# Mutations in a nanobody against a phage tail protein

## The starting design

The starting design was a nanobody (VHH) modelled against a phage tail protein, with CDR2, CDR3 and part of its framework resting on a helix and nearby loops. All structures and effects on binding described here were predicted from computer models, not measured.

Target: MTLVGFKKMTIGIFDETGKIPAANQFVIEGKQDKGATVSAEITGLSKEPSKVYGSDIAYYVSQKGTGDVSVNFGLLDLPEEVNDKILGYATNESKISFLGKDTEPPYCAVLLESSDLSGESAMLAVFKGRFSRESINLNTLTNDAFEPDAEEYVFAAVASDADGEANGQSVAKYIGKEESSIAELKGLVFPAGE

Starting nanobody: EVQLLESGGGEVQPGGSLRLSCAASGFTVSKYDMSWYRQAPGKQREWVSTILASGNLLYAESVKGRFTISRDNAKNTLYLQMSSLRAEDTAVYYCATKDPSKPSSSGPGGMDYWGQGTLVTVKP

Structure prediction before any mutation:
Amino acid sequence: MTLVGFKKMTIGIFDETGKIPAANQFVIEGKQDKGATVSAEITGLSKEPSKVYGSDIAYYVSQKGTGDVSVNFGLLDLPEEVNDKILGYATNESKISFLGKDTEPPYCAVLLESSDLSGESAMLAVFKGRFSRESINLNTLTNDAFEPDAEEYVFAAVASDADGEANGQSVAKYIGKEESSIAELKGLVFPAGE
Amino acid sequence: EVQLLESGGGEVQPGGSLRLSCAASGFTVSKYDMSWYRQAPGKQREWVSTILASGNLLYAESVKGRFTISRDNAKNTLYLQMSSLRAEDTAVYYCATKDPSKPSSSGPGGMDYWGQGTLVTVKP
């Protein structure tokens, strides 16, 4: 399976009960004022091999589980409300946002919607993690046309602790068009409750 | 041994209502994703609704707003409340679940356990 281009990304922010209600879900799909997904790189999908030795000879190799799953996102024009929420910046009623010693990003879930090489719908989910952003780039305008750079965000994933099939999972994928499978994946990624 | 037993099917006029039940044994319904499927004669089995172990309620577009899935954990029973029934809702309805301990990338269509079904007939 080969994924080509990212059409849409949905970010969900966990509330204090471990749910992601609709008000906590934000869609990035390249519409005006909605941001655009430029790139995503997922790392840590496999663990370093481990070996079980007997008499100084390796006779068993284990590669069970994942490594440290992380996603490097390139995002363009992310709405500031979404940016501040996913980074945990405090915003006052005058819309001043603060980053300080007590700032802590909330846990989030991410759903990436794309296509494979044949044009089939493809979905990739990261069940739980935190966004971080190391730098903010400020550019002066020149005589050339300005083309803004994608902003770099790191999403450090952890295994989901939700009940059901997502428990213990870091990543899920689905290639296809089955309504039930699409609905199931979205419900697993964004648990809203009964 | 996992068992699923559907009941509550029958004949109904268009616009009418029925409540289907699925009594489960051999597992705890709140720990599993529980689904309803239906199959009309000569057609493929189609997904109707799912309640995830997390409590999320999922519906096919064809039934959204008319059907309500629920569970009673004390009775270990899954329900489907059907209202505003139409002729195209005529089918055998199946309760289904999958074993969450198995490796799986499949959705509700990869179900491990099925009931025998209950017939719902909506008169034309």

Numbering is sequential along each chain and follows no antibody scheme.

Binder W47, L52 and L58 lay along the target helix, which presented E179, S180, A183 and G187. Binder N56 hydrogen-bonded to backbone where that helix gave way to a loop. Binder K98 formed salt bridges with target E165 and E184, and binder R71 paired with target E194.

Each mutant was built on and compared with the reference, meaning the best design up to that point.

## S54D

Binder S54, in CDR2, hydrogen-bonded through its backbone to target K19. Aspartate here lowered predicted affinity, so serine stayed. The mutant could not be placed reliably, but its negative charge may have been unwelcome near target D163.

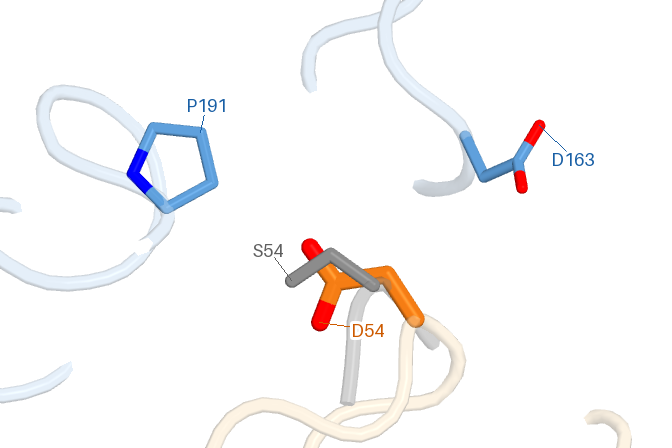
S54D, with the old side chain in gray, the new one in orange, and target D163 and P191 in blue. Dashes in these pictures mark polar contacts in a single prediction; the text goes by what most predictions agree on, which may be fewer bonds.

## G55N

The next binder residue, G55, shared a backbone-to-backbone hydrogen bond with target E194. Predicted affinity was lower with asparagine, and the mutation was dropped. No dependable pose emerged. Glycine allows backbone angles that other residues adopt less easily, and this turn may have needed that freedom.

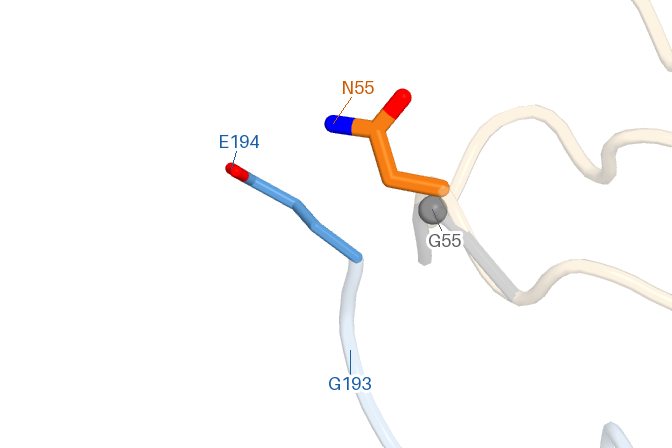
G55N beside target G193 and E194.

## K98R

In CDR3, binder K98 paired with target E165 and E184. Arginine gave higher predicted affinity, and K98R became the reference. The salt-bridge partners were unchanged. Arginine's broad guanidinium group probably spanned the glutamates, one on a loop and one on the helix, more comfortably than lysine's compact amine.

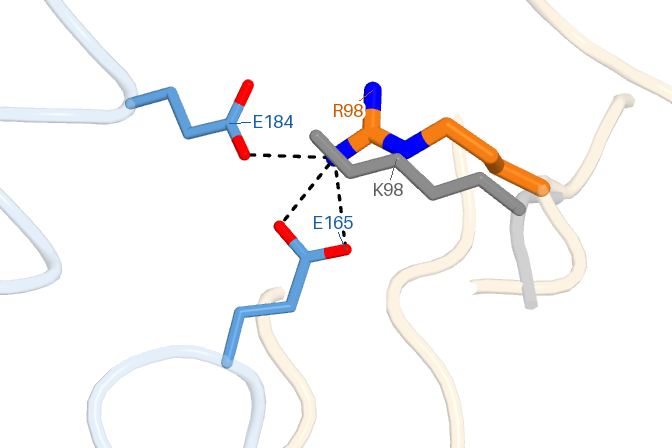
K98R with target E165 and E184.

## L52H

Binder L52, in CDR2, rested against target G187. With histidine, predicted affinity was far lower, and leucine was retained. The mutant's placement was uncertain. A glycine leaves a shallow patch on a helix, which plausibly suited an aliphatic side chain better than a polar ring.

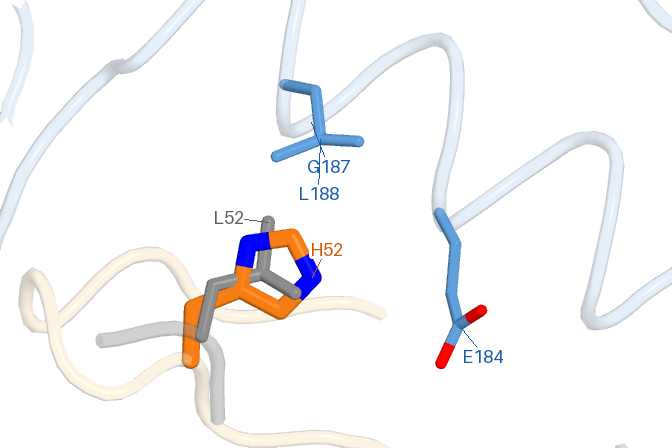
L52H near target E184, G187 and L188.

## L58M

Further along CDR2, binder L58 touched target A183. Methionine made predicted affinity much lower and was not kept. It still touched A183, although binder L57 lost its contact with target E194. These contacts hardly explain so large a drop; perhaps branched leucine held the strand in place better than flexible methionine.

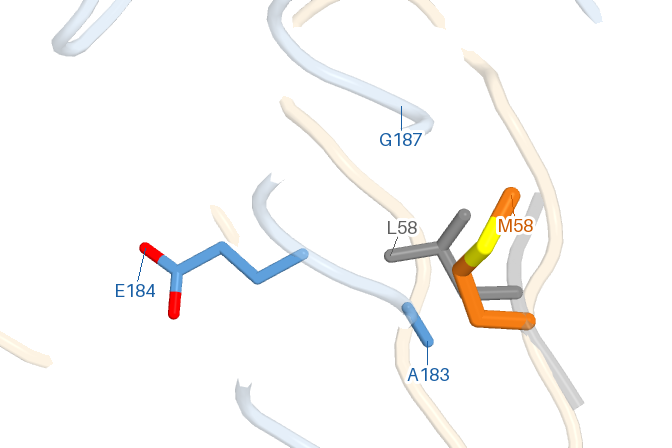
L58M alongside target A183, E184 and G187.

## Y59H

Binder Y59, at the end of CDR2, only grazed target E179. Histidine left predicted affinity about the same, and the reference stood. H59 made no consistent contact with the target, suggesting that this position contributed little to the interface.

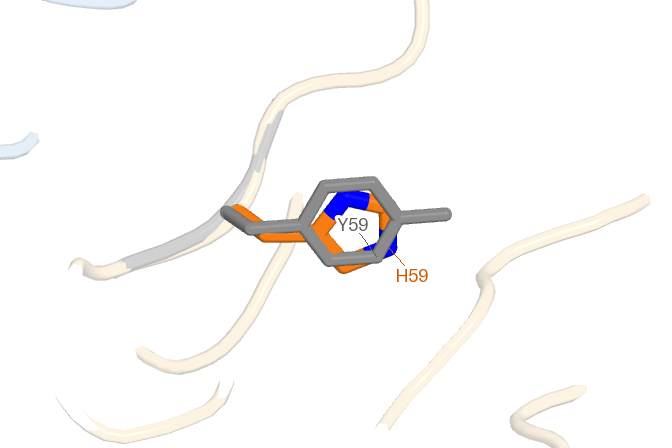
Y59H, with no target residue near enough to be drawn.

## S54G

This mutation removed the side chain of binder S54, whose backbone bonded to target K19. Predicted affinity was essentially unchanged, so serine remained. Glycine made the same backbone bond, which suggests that the serine hydroxyl had added little.

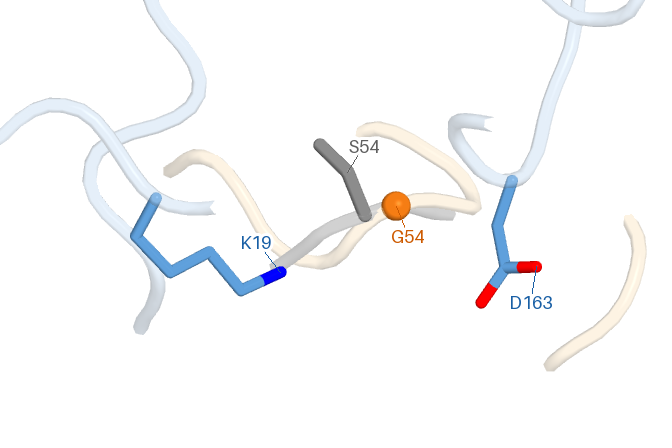
S54G with target K19 and D163.

## R98L

Binder R98 bridged target E165 and E184. Replacing it with leucine gave far lower predicted affinity, and arginine stayed. The model found no trustworthy pose. A short, nonpolar side chain cannot form salt bridges and probably left the glutamates without a counter-charge.

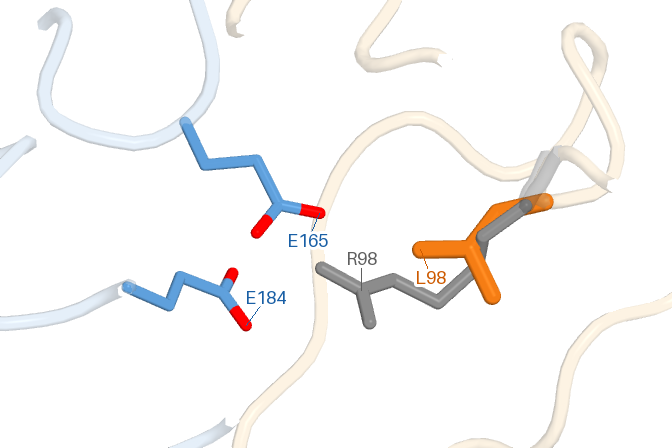
R98L overlaid on the reference pose, with target E165 and E184.

## N56F

Binder N56, in CDR2, hydrogen-bonded to the backbone of target G187, F190, A192 and G193, and lay against G187 and P191. The phenylalanine mutant had much lower predicted affinity and was set aside. Its pose was unresolved. An amide both donates and accepts hydrogen bonds, whereas a phenyl ring offers no equivalent and was probably too bulky as well.

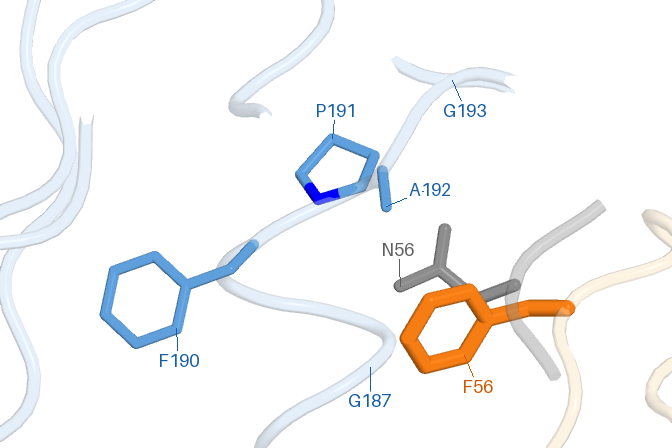
N56F among target G187, F190, P191, A192 and G193.

## A53V

Binder A53, also in CDR2, made only glancing contact with target G164. Predicted affinity was higher with valine, making K98R+A53V the reference. V53 sat against both D163 and G164 of the target. Its extra methyl groups likely filled space beside this loop that alanine had left open.

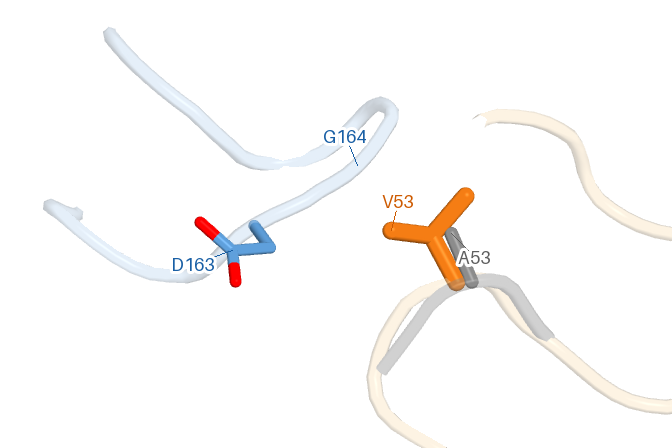
A53V next to target D163 and G164.

## P100N

In CDR3, binder P100 leaned on target E165. Asparagine made no appreciable difference to predicted affinity, and proline was kept. N100 preserved the contact and added a hydrogen bond to E165. Such a bond may merely replace one to water, so an added contact need not be a gain.

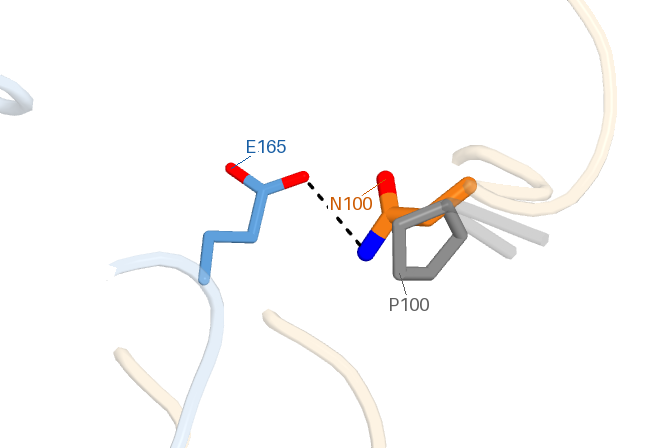
P100N beside target E165.

## R98I

Isoleucine replaced binder R98, the partner of target E165 and E184. Predicted affinity came out far lower, leaving the reference as it was. No pose could be assigned with confidence. The similar results for leucine and isoleucine pointed to lost charge and reach more than to a particular branching pattern.

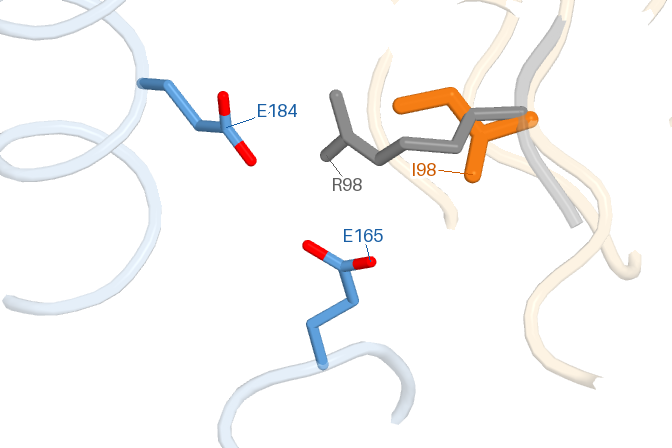
R98I superimposed on the reference pose, with target E165 and E184.

## S54N

Binder S54 still met target K19 through its backbone. Asparagine brought higher predicted affinity, and K98R+A53V+S54N became the reference. N54 kept the K19 bond, added a hydrogen bond to the backbone of target G187, and touched target P191. Elsewhere, binder G55 lost its bond to target E194, and binder E61 was no longer close to the like charge of target E179. The neutral amide probably reached backbone that serine and glycine could not, while supplying a donor that aspartate lacked.

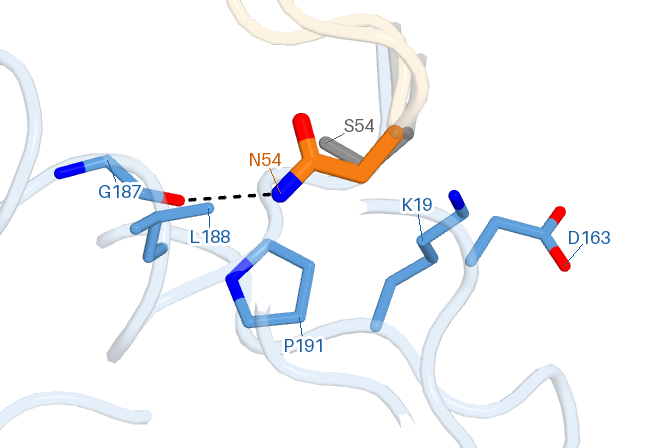
S54N with target K19, D163, G187, L188 and P191.

## N56F in the K98R+A53V+S54N background

Binder N56 now bonded to the backbone of target G187, F190 and A192, and still rested on G187 and P191. Phenylalanine again left predicted affinity far lower and was discarded. With no reliable pose to inspect, the likeliest reading was that nearby binder N54 could not make up for the lost amide.

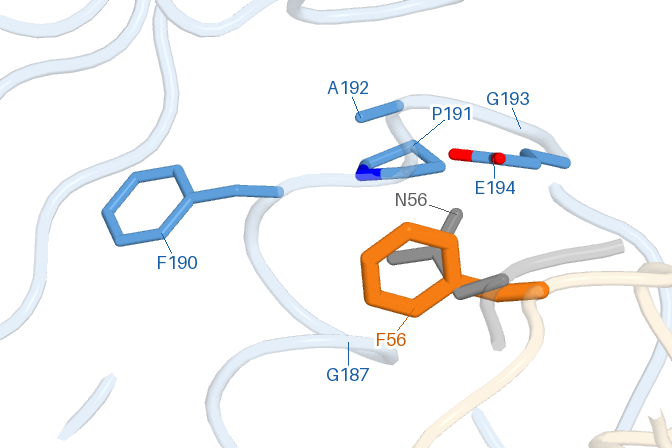
N56F near target G187, F190, P191, A192, G193 and E194.

## R98E

This mutation reversed the charge of binder R98, which formed salt bridges with target E165 and E184. Much lower predicted affinity followed, so arginine was retained. The mutant had no convincing placement. Another carboxylate among those glutamates and binder D33 would be expected to turn attraction into repulsion.

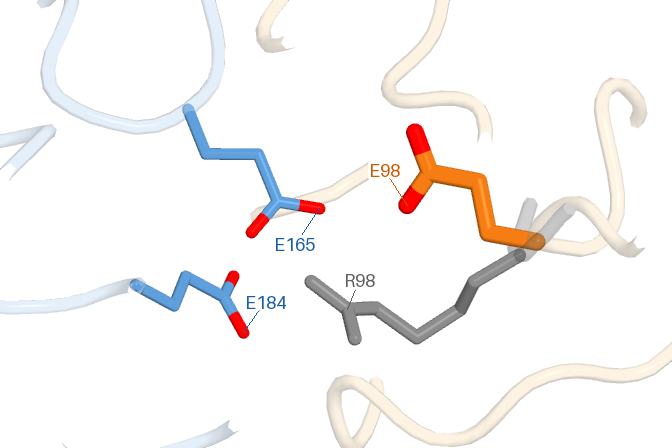
R98E laid over the reference pose, with target E165 and E184.

## N54Y

Binder N54 hydrogen-bonded to target K19 and G187 and touched P191. With tyrosine, predicted affinity was far lower, and asparagine stayed. Y54 pressed against target K19, A162, D163 and P191 and bonded to the D163 backbone, but asparagine's hydrogen bonds were gone. Binder V53 lost contact with target D163 and G164, as did binder L52 with target L188. Binder R71 regained its salt bridge to target E194, while binder E61 again neared target E179. The large ring seems to have made its own contacts at its neighbours' expense.

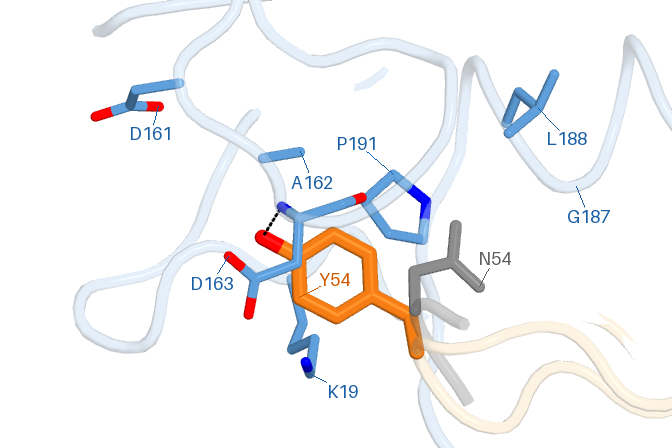
N54Y among target K19, D161, A162, D163, G187, L188 and P191.

## K98R+A53V+S54N

The best design in the series carried K98R+A53V+S54N. Its predicted affinity was far higher than that of the starting design, and its interface was modelled with confidence.

Final nanobody: EVQLLESGGGEVQPGGSLRLSCAASGFTVSKYDMSWYRQAPGKQREWVSTILVNGNLLYAESVKGRFTISRDNAKNTLYLQMSSLRAEDTAVYYCATRDPSKPSSSGPGGMDYWGQGTLVTVKP

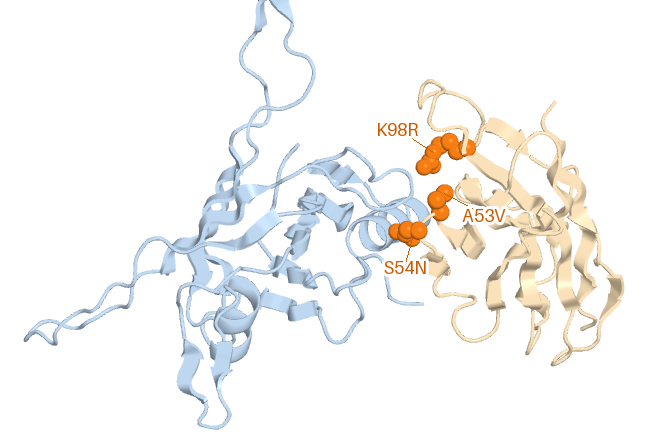
The whole final complex, with the target in pale blue, the binder in pale orange, and the side chains of K98R+A53V+S54N as orange spheres.

## What this target wants from a binder

The predictions favored a long, positively charged side chain at binder position 98, facing target E165 and E184, with arginine ahead of lysine. They also favored asparagine at binder positions 54 and 56, where neutral amides could bond to target backbone at and just beyond the end of the helix.

Around these polar anchors, the models preferred aliphatic side chains: binder L52 on target G187 and L188, binder V53 on target D163 and G164, and binder L58 on target A183. Binder W47 also covered the helix but was never varied. Binder positions 59 and 100 each tolerated the one substitution tried, without gain.

In the binder, the predictions argued against nonpolar or acidic residues at 98, aromatic rings at 52, 54 and 56, aspartate at 54, asparagine in place of G55, and even the conservative change to methionine at 58.